# Designing a minibinder for a VapC toxin

A surface that mixes exposed hydrocarbon with polar backbone poses a chemical problem: a binder must cover the greasy parts while replacing the hydrogen bonds to water that it displaces. Our example is a type II toxin-antitoxin system VapC family toxin from Thermodesulfobacteriota, and our binder has 76 residues.

Target sequence: MSCLLDTHALLWTLFDPSRLGTKATDCIQNPDVTVSVSIVSLWEISLKYATGKLELSGVVPDDFPAIVRQSGFELLPIDACDAATFHHLPRMEHKDPFDRLIIWQAISHKLTLISHDSAFAAYRKLGLKVLW

Starting design: QIEMDDDEKVAEKGDVLIIAGAFVDKDNPEAKSEPGYNIIWRKPKKGRELYFQKVKTKEEAVKIANEVIEELEKEQ

At the start, the binder's second strand pairs with the target's backbone from Glu55 to Val59, while its side chains reach helical target residues such as Leu11, Trp12, Leu14 and Phe15. Each candidate is made from, and compared with, the working design, meaning the best so far. All structures and outcomes here are computed predictions, and none comes from an assay.

## D27E and S33Y

In the presence of D27E and S33Y, predicted binding appears greatly diminished. Both edits lie in a binder loop. Glu27 keeps the salt bridge to target Lys53 and adds one to Lys48, but Tyr33 loses serine's packing on target Phe15 and only grazes Asp16. The ring may be too bulky here. The starting design stays.

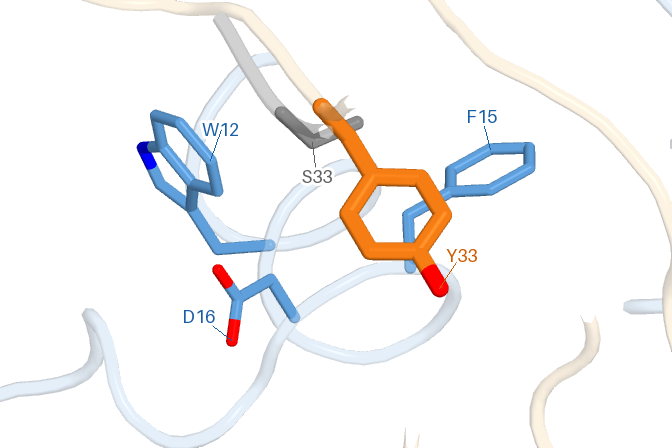
S33Y near target Trp12, Phe15 and Asp16, with the old side chain gray, the new one orange and target residues blue. Throughout, dashed lines are the polar contacts of just the one model drawn; the description keeps to bonds found in a majority of the models.

## A22V and F23L

A22V with F23L is a probable large impairment in the prediction. On the second strand, Val22 keeps only part of alanine's hydrogen bonding to target Ser57. Leu23 still meets target Leu11, Phe15 and Leu54 but no longer reaches Trp12, and binder Ala20 loses its backbone bond to target Val59. Poorer packing and poorer strand pairing could both contribute, and neither edit is kept.

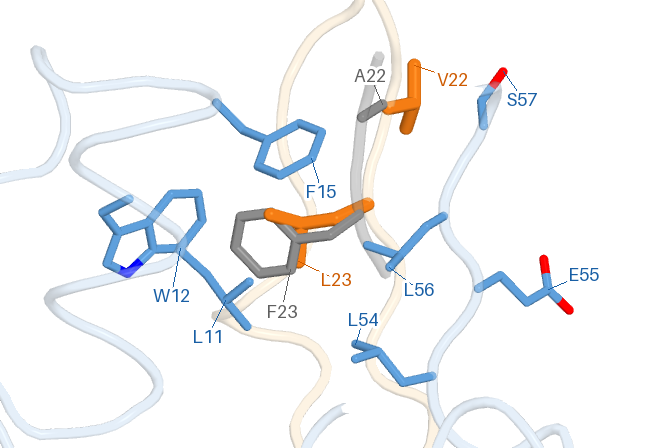
F23L and A22V beside target Leu11, Trp12, Phe15, Leu54 and Ser57.

## G21R and E49R

Should G21R and E49R be made, recognition of the target is predicted to deteriorate sharply. Loop residue Arg49 touches target Gln29 and Pro31, as glutamate does. Arg21 packs on target Gly58, which glycine only skims, but the neighboring backbone bond to target Val59 disappears. A long side chain may push the strands apart. We set the pair aside.

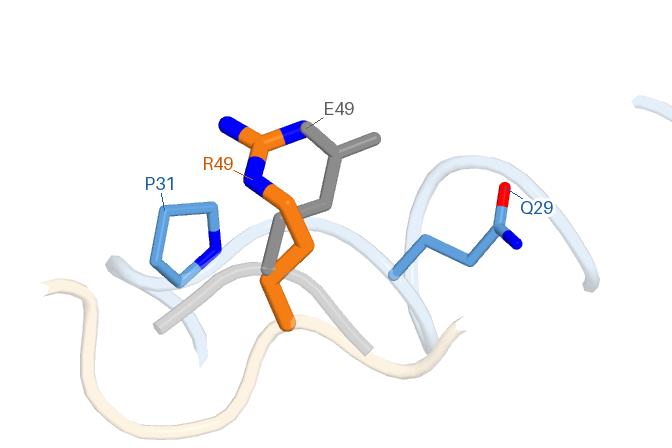
E49R beside target Gln29 and Pro31.

## A20P and F23Y

With A20P and F23Y present, predicted binding appears severely diminished. The complex cannot be placed with confidence, so there are no new contacts to read. Proline lacks an amide hydrogen and fits strands poorly, which could spoil Ala20's pairing with target Val59. Tyrosine may also bring a hydroxyl into Phe23's hydrophobic surroundings. Both edits are dropped.

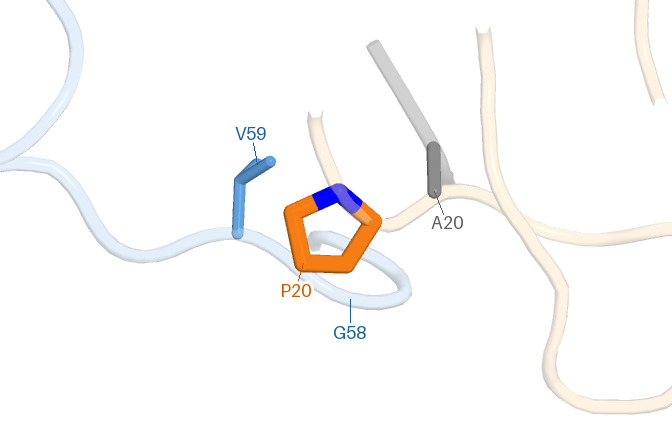
A20P with target Gly58 and Val59.

## A20F and N38T

A20F with N38T is computed to be a probable improvement. Phe20 retains the backbone bond to target Val59 and adds packing on Gly58. On the third strand, Thr38 preserves asparagine's packing and hydrogen bond at target Leu14 and also reaches Pro17. Threonine suits strands and offers both a hydroxyl and a methyl, plausibly a good match for this mixed surface. This candidate becomes the working design.

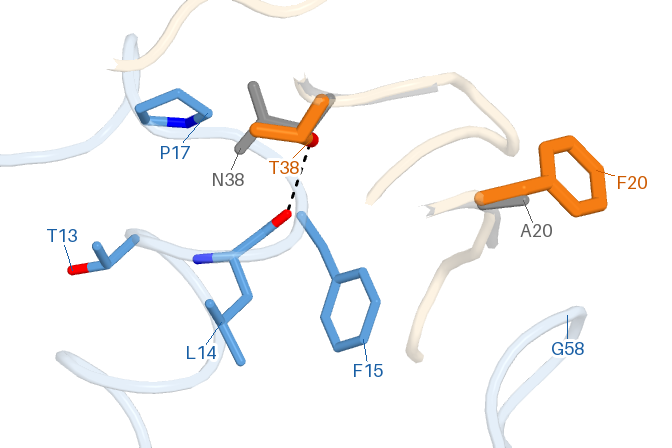
N38T and A20F with target Leu14, Phe15, Pro17 and Gly58.

## F20A and E49D

Should F20A and E49D be made, recognition is expected to continue essentially unaltered. Returning to Ala20 removes the packing on target Gly58 but keeps the bond to Val59. Asp49 still touches target Pro31 and gains a backbone bond to Gln29. This hints that Thr38 matters more than Phe20, although Asp49 could be compensating. The working design keeps Phe20 and Glu49.

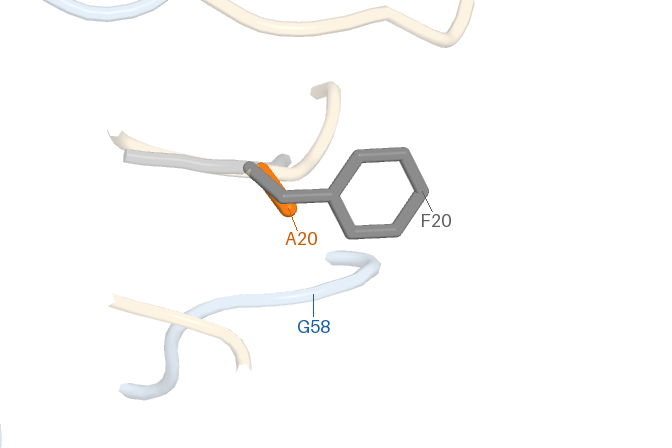
F20A beside target Gly58.

## G21S and A22P

In the presence of G21S and A22P, modelled binding appears much diminished. Ser21 now packs on target Phe15, and Pro22 packs on Ser57 while keeping part of alanine's hydrogen bonding. However, binder Phe20 loses its backbone bond to target Val59. The added contacts may come at the price of a distorted strand, and the edits are not retained.

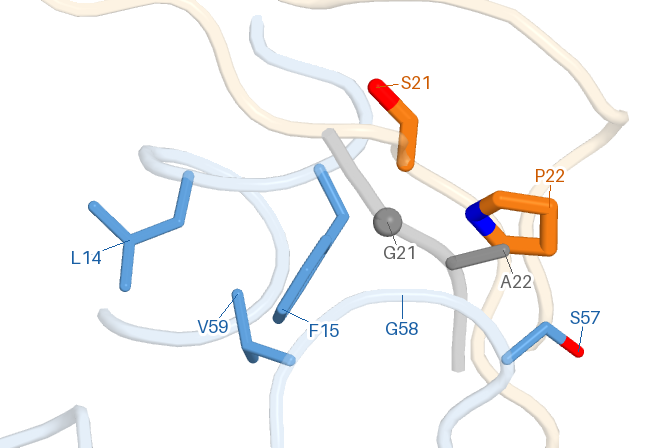
A22P and G21S near target Phe15, Ser57, Gly58 and Val59.

## I19M and D25E

I19M with D25E is a probable wash in the prediction. On the second strand, flexible Met19 extends isoleucine's packing on target Leu14 and Ile67 to Phe15 and Val59. Glu25 keeps the hydrogen bond to target His8 and adds a salt bridge to Lys48. Meanwhile binder Lys26 loses its salt bridge to target Glu55, so gains and losses may cancel. The working design stands.

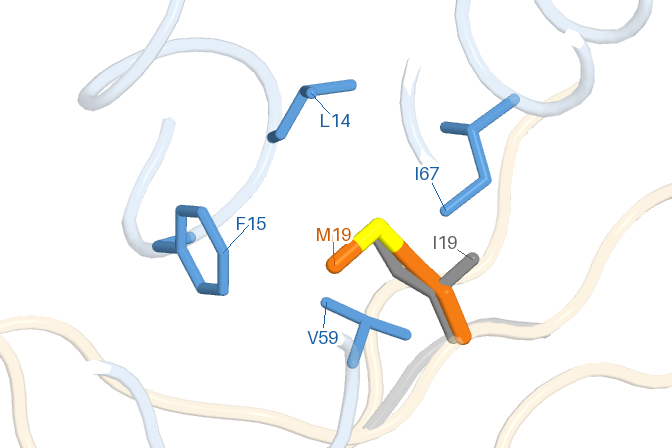
I19M among target Leu14, Phe15, Val59 and Ile67.

## F23W and R42W

Should F23W and R42W be made, predicted recognition stays about the same. Trp23 covers target Leu11, Trp12 and Phe15 as phenylalanine does, and trades Leu54 for His8. On the third strand, Trp42 gives up arginine's packing on target Gly72. A larger aromatic at position 23 seems tolerated, but nothing is carried forward.

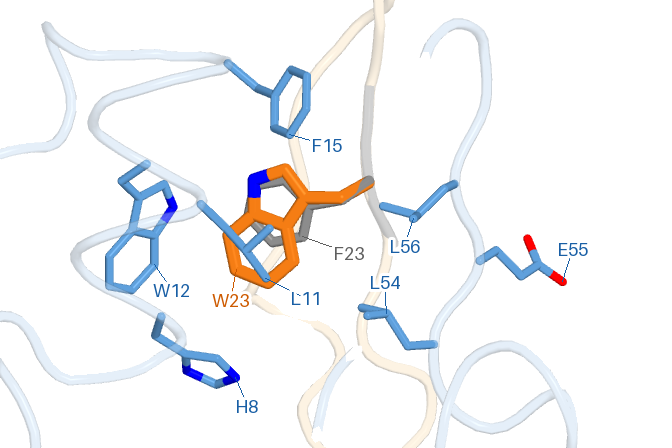
F23W among target His8, Leu11, Trp12, Phe15 and Leu54.

## G21S and N28T

With G21S and N28T present, predicted binding appears diminished. Ser21 again touches target Phe15, and loop residue Thr28 packs on target His8 as asparagine does. Binder Phe52 loses target Gln29, but the contacts offer no clear explanation. Even a small side chain may be unwelcome at position 21. The working design is unchanged.

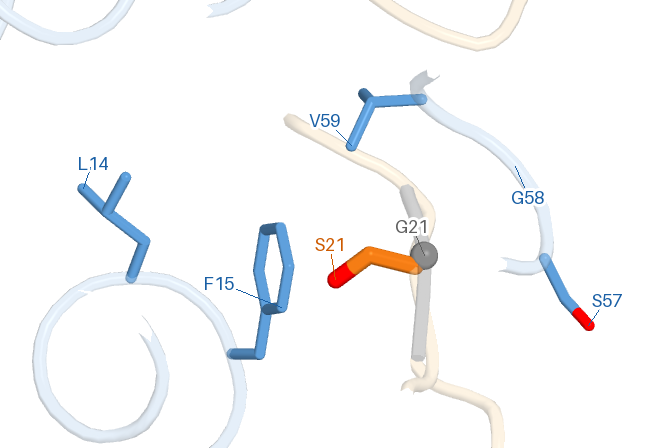
G21S near target Leu14, Phe15 and Ser57 to Val59.

## G21L and E49T

G21L with E49T is modelled as a probable large impairment. Leu21 packs on target Phe15, Leu56 and Val59, while binder Ile19 loses target Leu14. Thr49 shifts from target Pro31 to Gln29. Leucine's chemistry matches its neighbors, so size is the likelier difficulty: glycine may allow a closer approach than any side chain can. We keep Gly21 and Glu49.

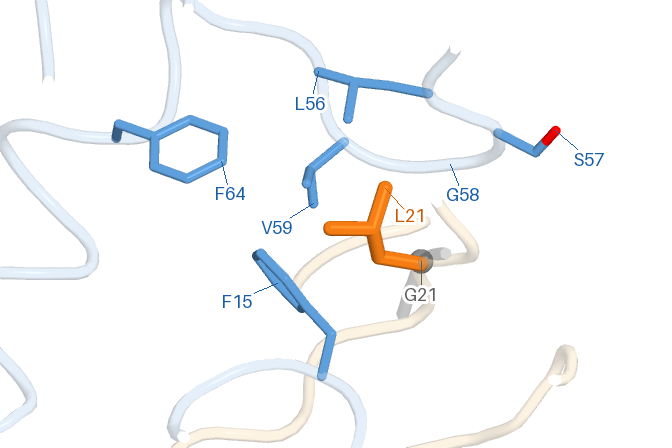
G21L among target Phe15, Leu56, Val59 and Phe64.

## F23M and R48L

Should F23M and R48L be made, recognition is predicted to deteriorate. Met23 holds target Leu11, Trp12 and Phe15 but loses Leu54. Loop residue Leu48, like arginine, only brushes target Pro31. Since the tolerated Trp23 also loses Leu54, the missing aromatic ring is a more consistent explanation, though R48L may contribute. Neither edit stays.

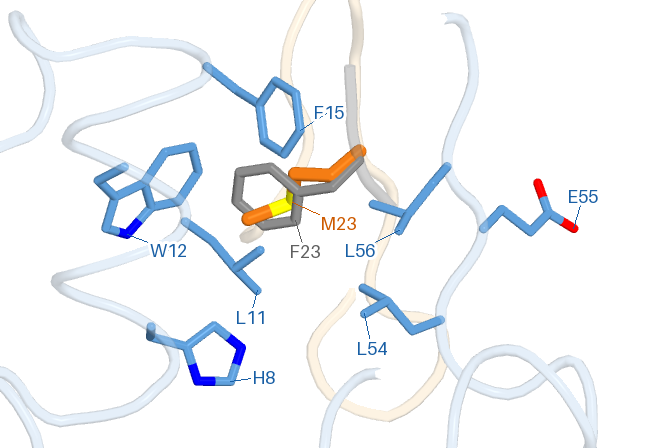
F23M among target Leu11, Trp12, Phe15 and Leu54.

## E12S and R48H

In the presence of E12S and R48H, computed binding appears unaffected. On the first strand, short Ser12 gives up glutamate's hydrogen bond and packing with target Gln70. His48 remains marginal to target Pro31. The bond to Gln70 seems dispensable, perhaps because water replaces it readily. We continue with the same working design.

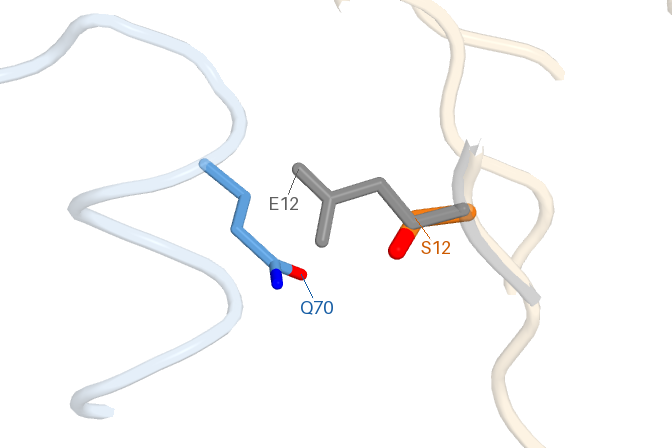
E12S beside target Gln70.

## S33T and I40L

S33T with I40L is a probable improvement in predicted binding. Thr33 keeps serine's packing on target Phe15 and adds Asp16, while Leu40, on the third strand, largely withdraws from target Ser71. Binder Ile19 also gains target Phe15 and Val59, and binder Phe23 gains His8. An added methyl may fill space that tyrosine would overfill, but the two edits cannot be separated. Both join the working design.

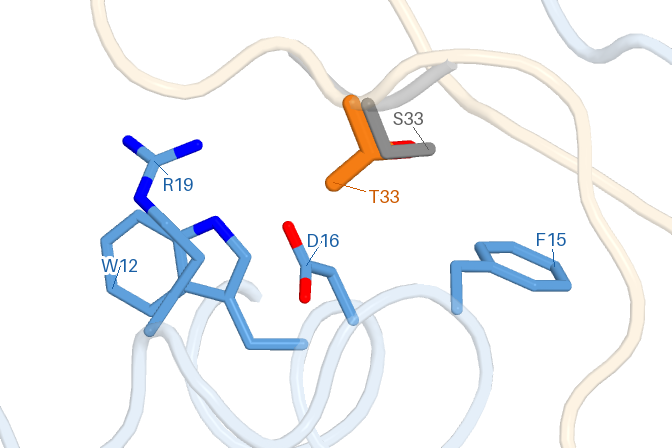
S33T near target Trp12, Phe15, Asp16 and Arg19.

## E49D and V68I

Should E49D and V68I be made, recognition is expected to remain much as it is. Asp49 keeps target Pro31 and gains a backbone bond to Gln29, while binder Leu50 loses one, apparently an even exchange. Position 68, in the binder's helix, makes no lasting target contact as either residue. The pair is not adopted.

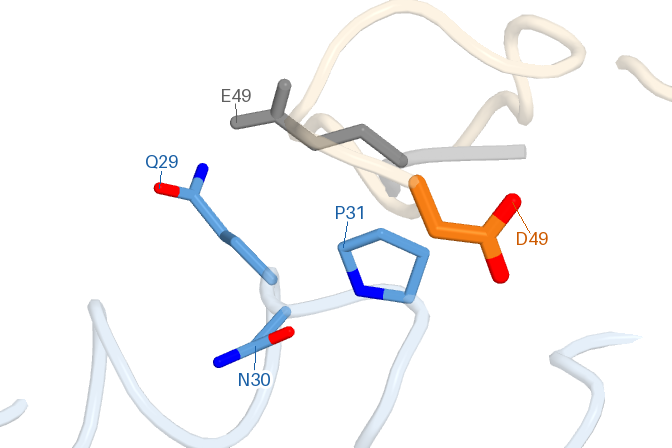
E49D beside target Gln29, Asn30 and Pro31.

## A31L and L50F

With A31L and L50F present, modelled binding appears diminished. Loop residue Leu31 still packs on target His8 and Trp12 but loses alanine's backbone hydrogen bond to Trp12. On the fourth strand, Phe50 merely rests on target Gln29, giving up leucine's hydrogen bonds there and its packing on Phe73. Extra bulk may displace the backbone at either site. The working design stays.

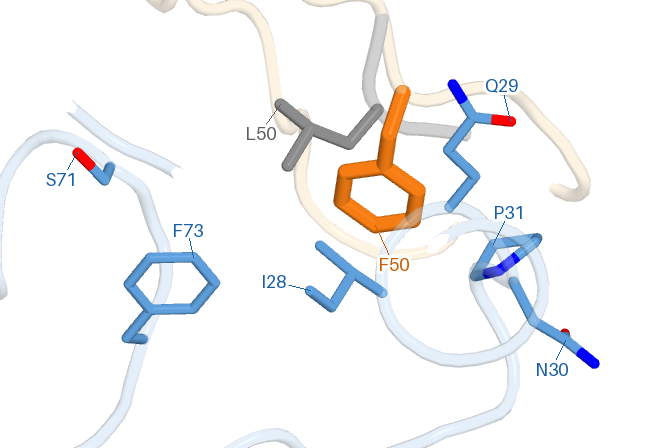
L50F near target Ile28, Gln29, Pro31 and Phe73.

## N28R and Y51R

N28R with Y51R is computed to be a probable wash. Arg28 replaces asparagine's packing on target His8 with a hydrogen bond. On the fourth strand, Arg51 stays as peripheral to target Gln29 as tyrosine is. Both positions seem to accept a positive charge, but neither edit is taken up.

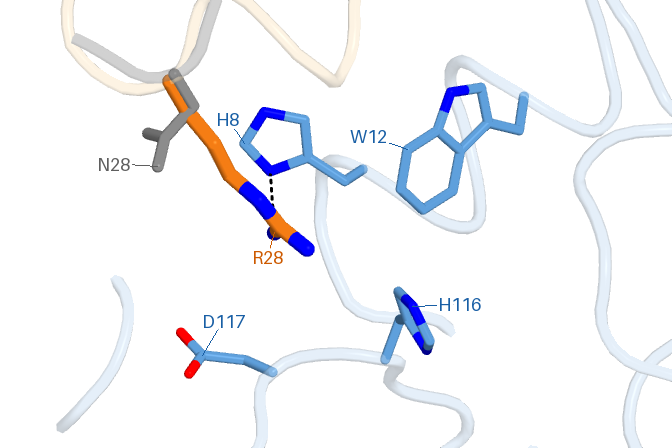
N28R near target His8, Trp12, His116 and Asp117.

## V24K and D27E

Should V24K and D27E be made, predicted recognition deteriorates. Lys24 keeps valine's backbone bond to target Glu55 and adds packing, and Glu27 makes a salt bridge to target Lys53, which aspartate now scarcely reaches. Yet binder Phe23, Asn28 and Ala31 all lose their packing on target His8. Replacing strand-favoring valine may shift the adjoining loop. We discard the pair.

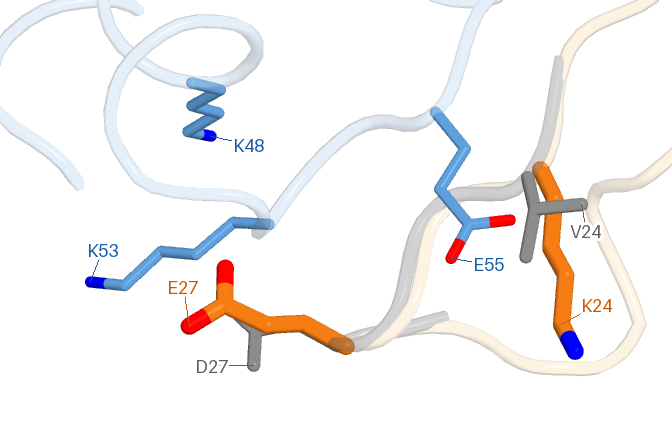
V24K and D27E with target Lys48, Lys53 and Glu55.

## V24H and T38D

In the presence of V24H and T38D, predicted binding appears diminished. His24 preserves the backbone bond to target Glu55. Asp38 touches target Phe15 but loses threonine's hydrogen bond to Leu14 and its packing on Leu14 and Pro17. A carboxylate cannot donate to a backbone carbonyl and is costly to bury, which may explain the result, though losing Val24 could also matter. The working design is retained.

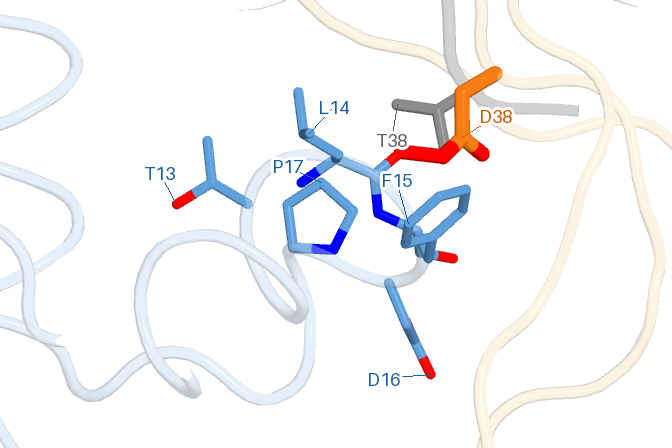
T38D beside target Leu14, Phe15, Asp16 and Pro17.

## The final design

The best design overall carries A20F, S33T, N38T and I40L. Its modelled interface is confident, and it is predicted to bind far better than the starting design.

Final sequence: QIEMDDDEKVAEKGDVLIIFGAFVDKDNPEAKTEPGYTILWRKPKKGRELYFQKVKTKEEAVKIANEVIEELEKEQ

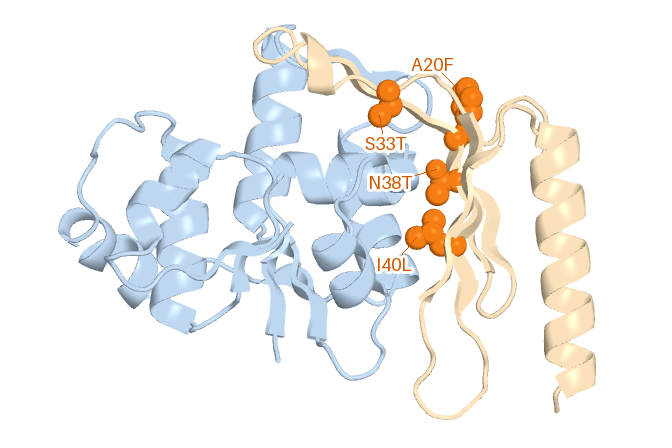
The final complex, with the target pale blue, the binder pale orange and side chains that differ from the start as orange spheres.

## What this target wants

Because edits come in pairs, preferences at single positions remain inferences. The predictions favor an intact second strand, with binder residues 20, 22, 24 and 26 bonded to the backbone of target Val59, Ser57, Glu55 and Lys53. They favor Gly21, Ala22 and Val24 along it, and disfavor proline within it or any tested side chain at 21.

For the hydrophobic surface around target Leu11, Trp12, Leu14 and Phe15, they favor isoleucine or methionine at binder position 19 and phenylalanine or tryptophan at 23. At its rim they favor compact threonines at 33 and 38, the latter bonded to the backbone of target Leu14, over a bulky ring at 33 or an acid at 38. Binder Ala31 and Leu50 seem best left unenlarged, preserving their hydrogen bonds to target Trp12 and Gln29.

Binder positions 12, 42, 48 and 51 look more permissive, and added salt bridges bring no predicted gain. Above all, the predictions favor modest additions to packing that leave the backbone pairing undisturbed.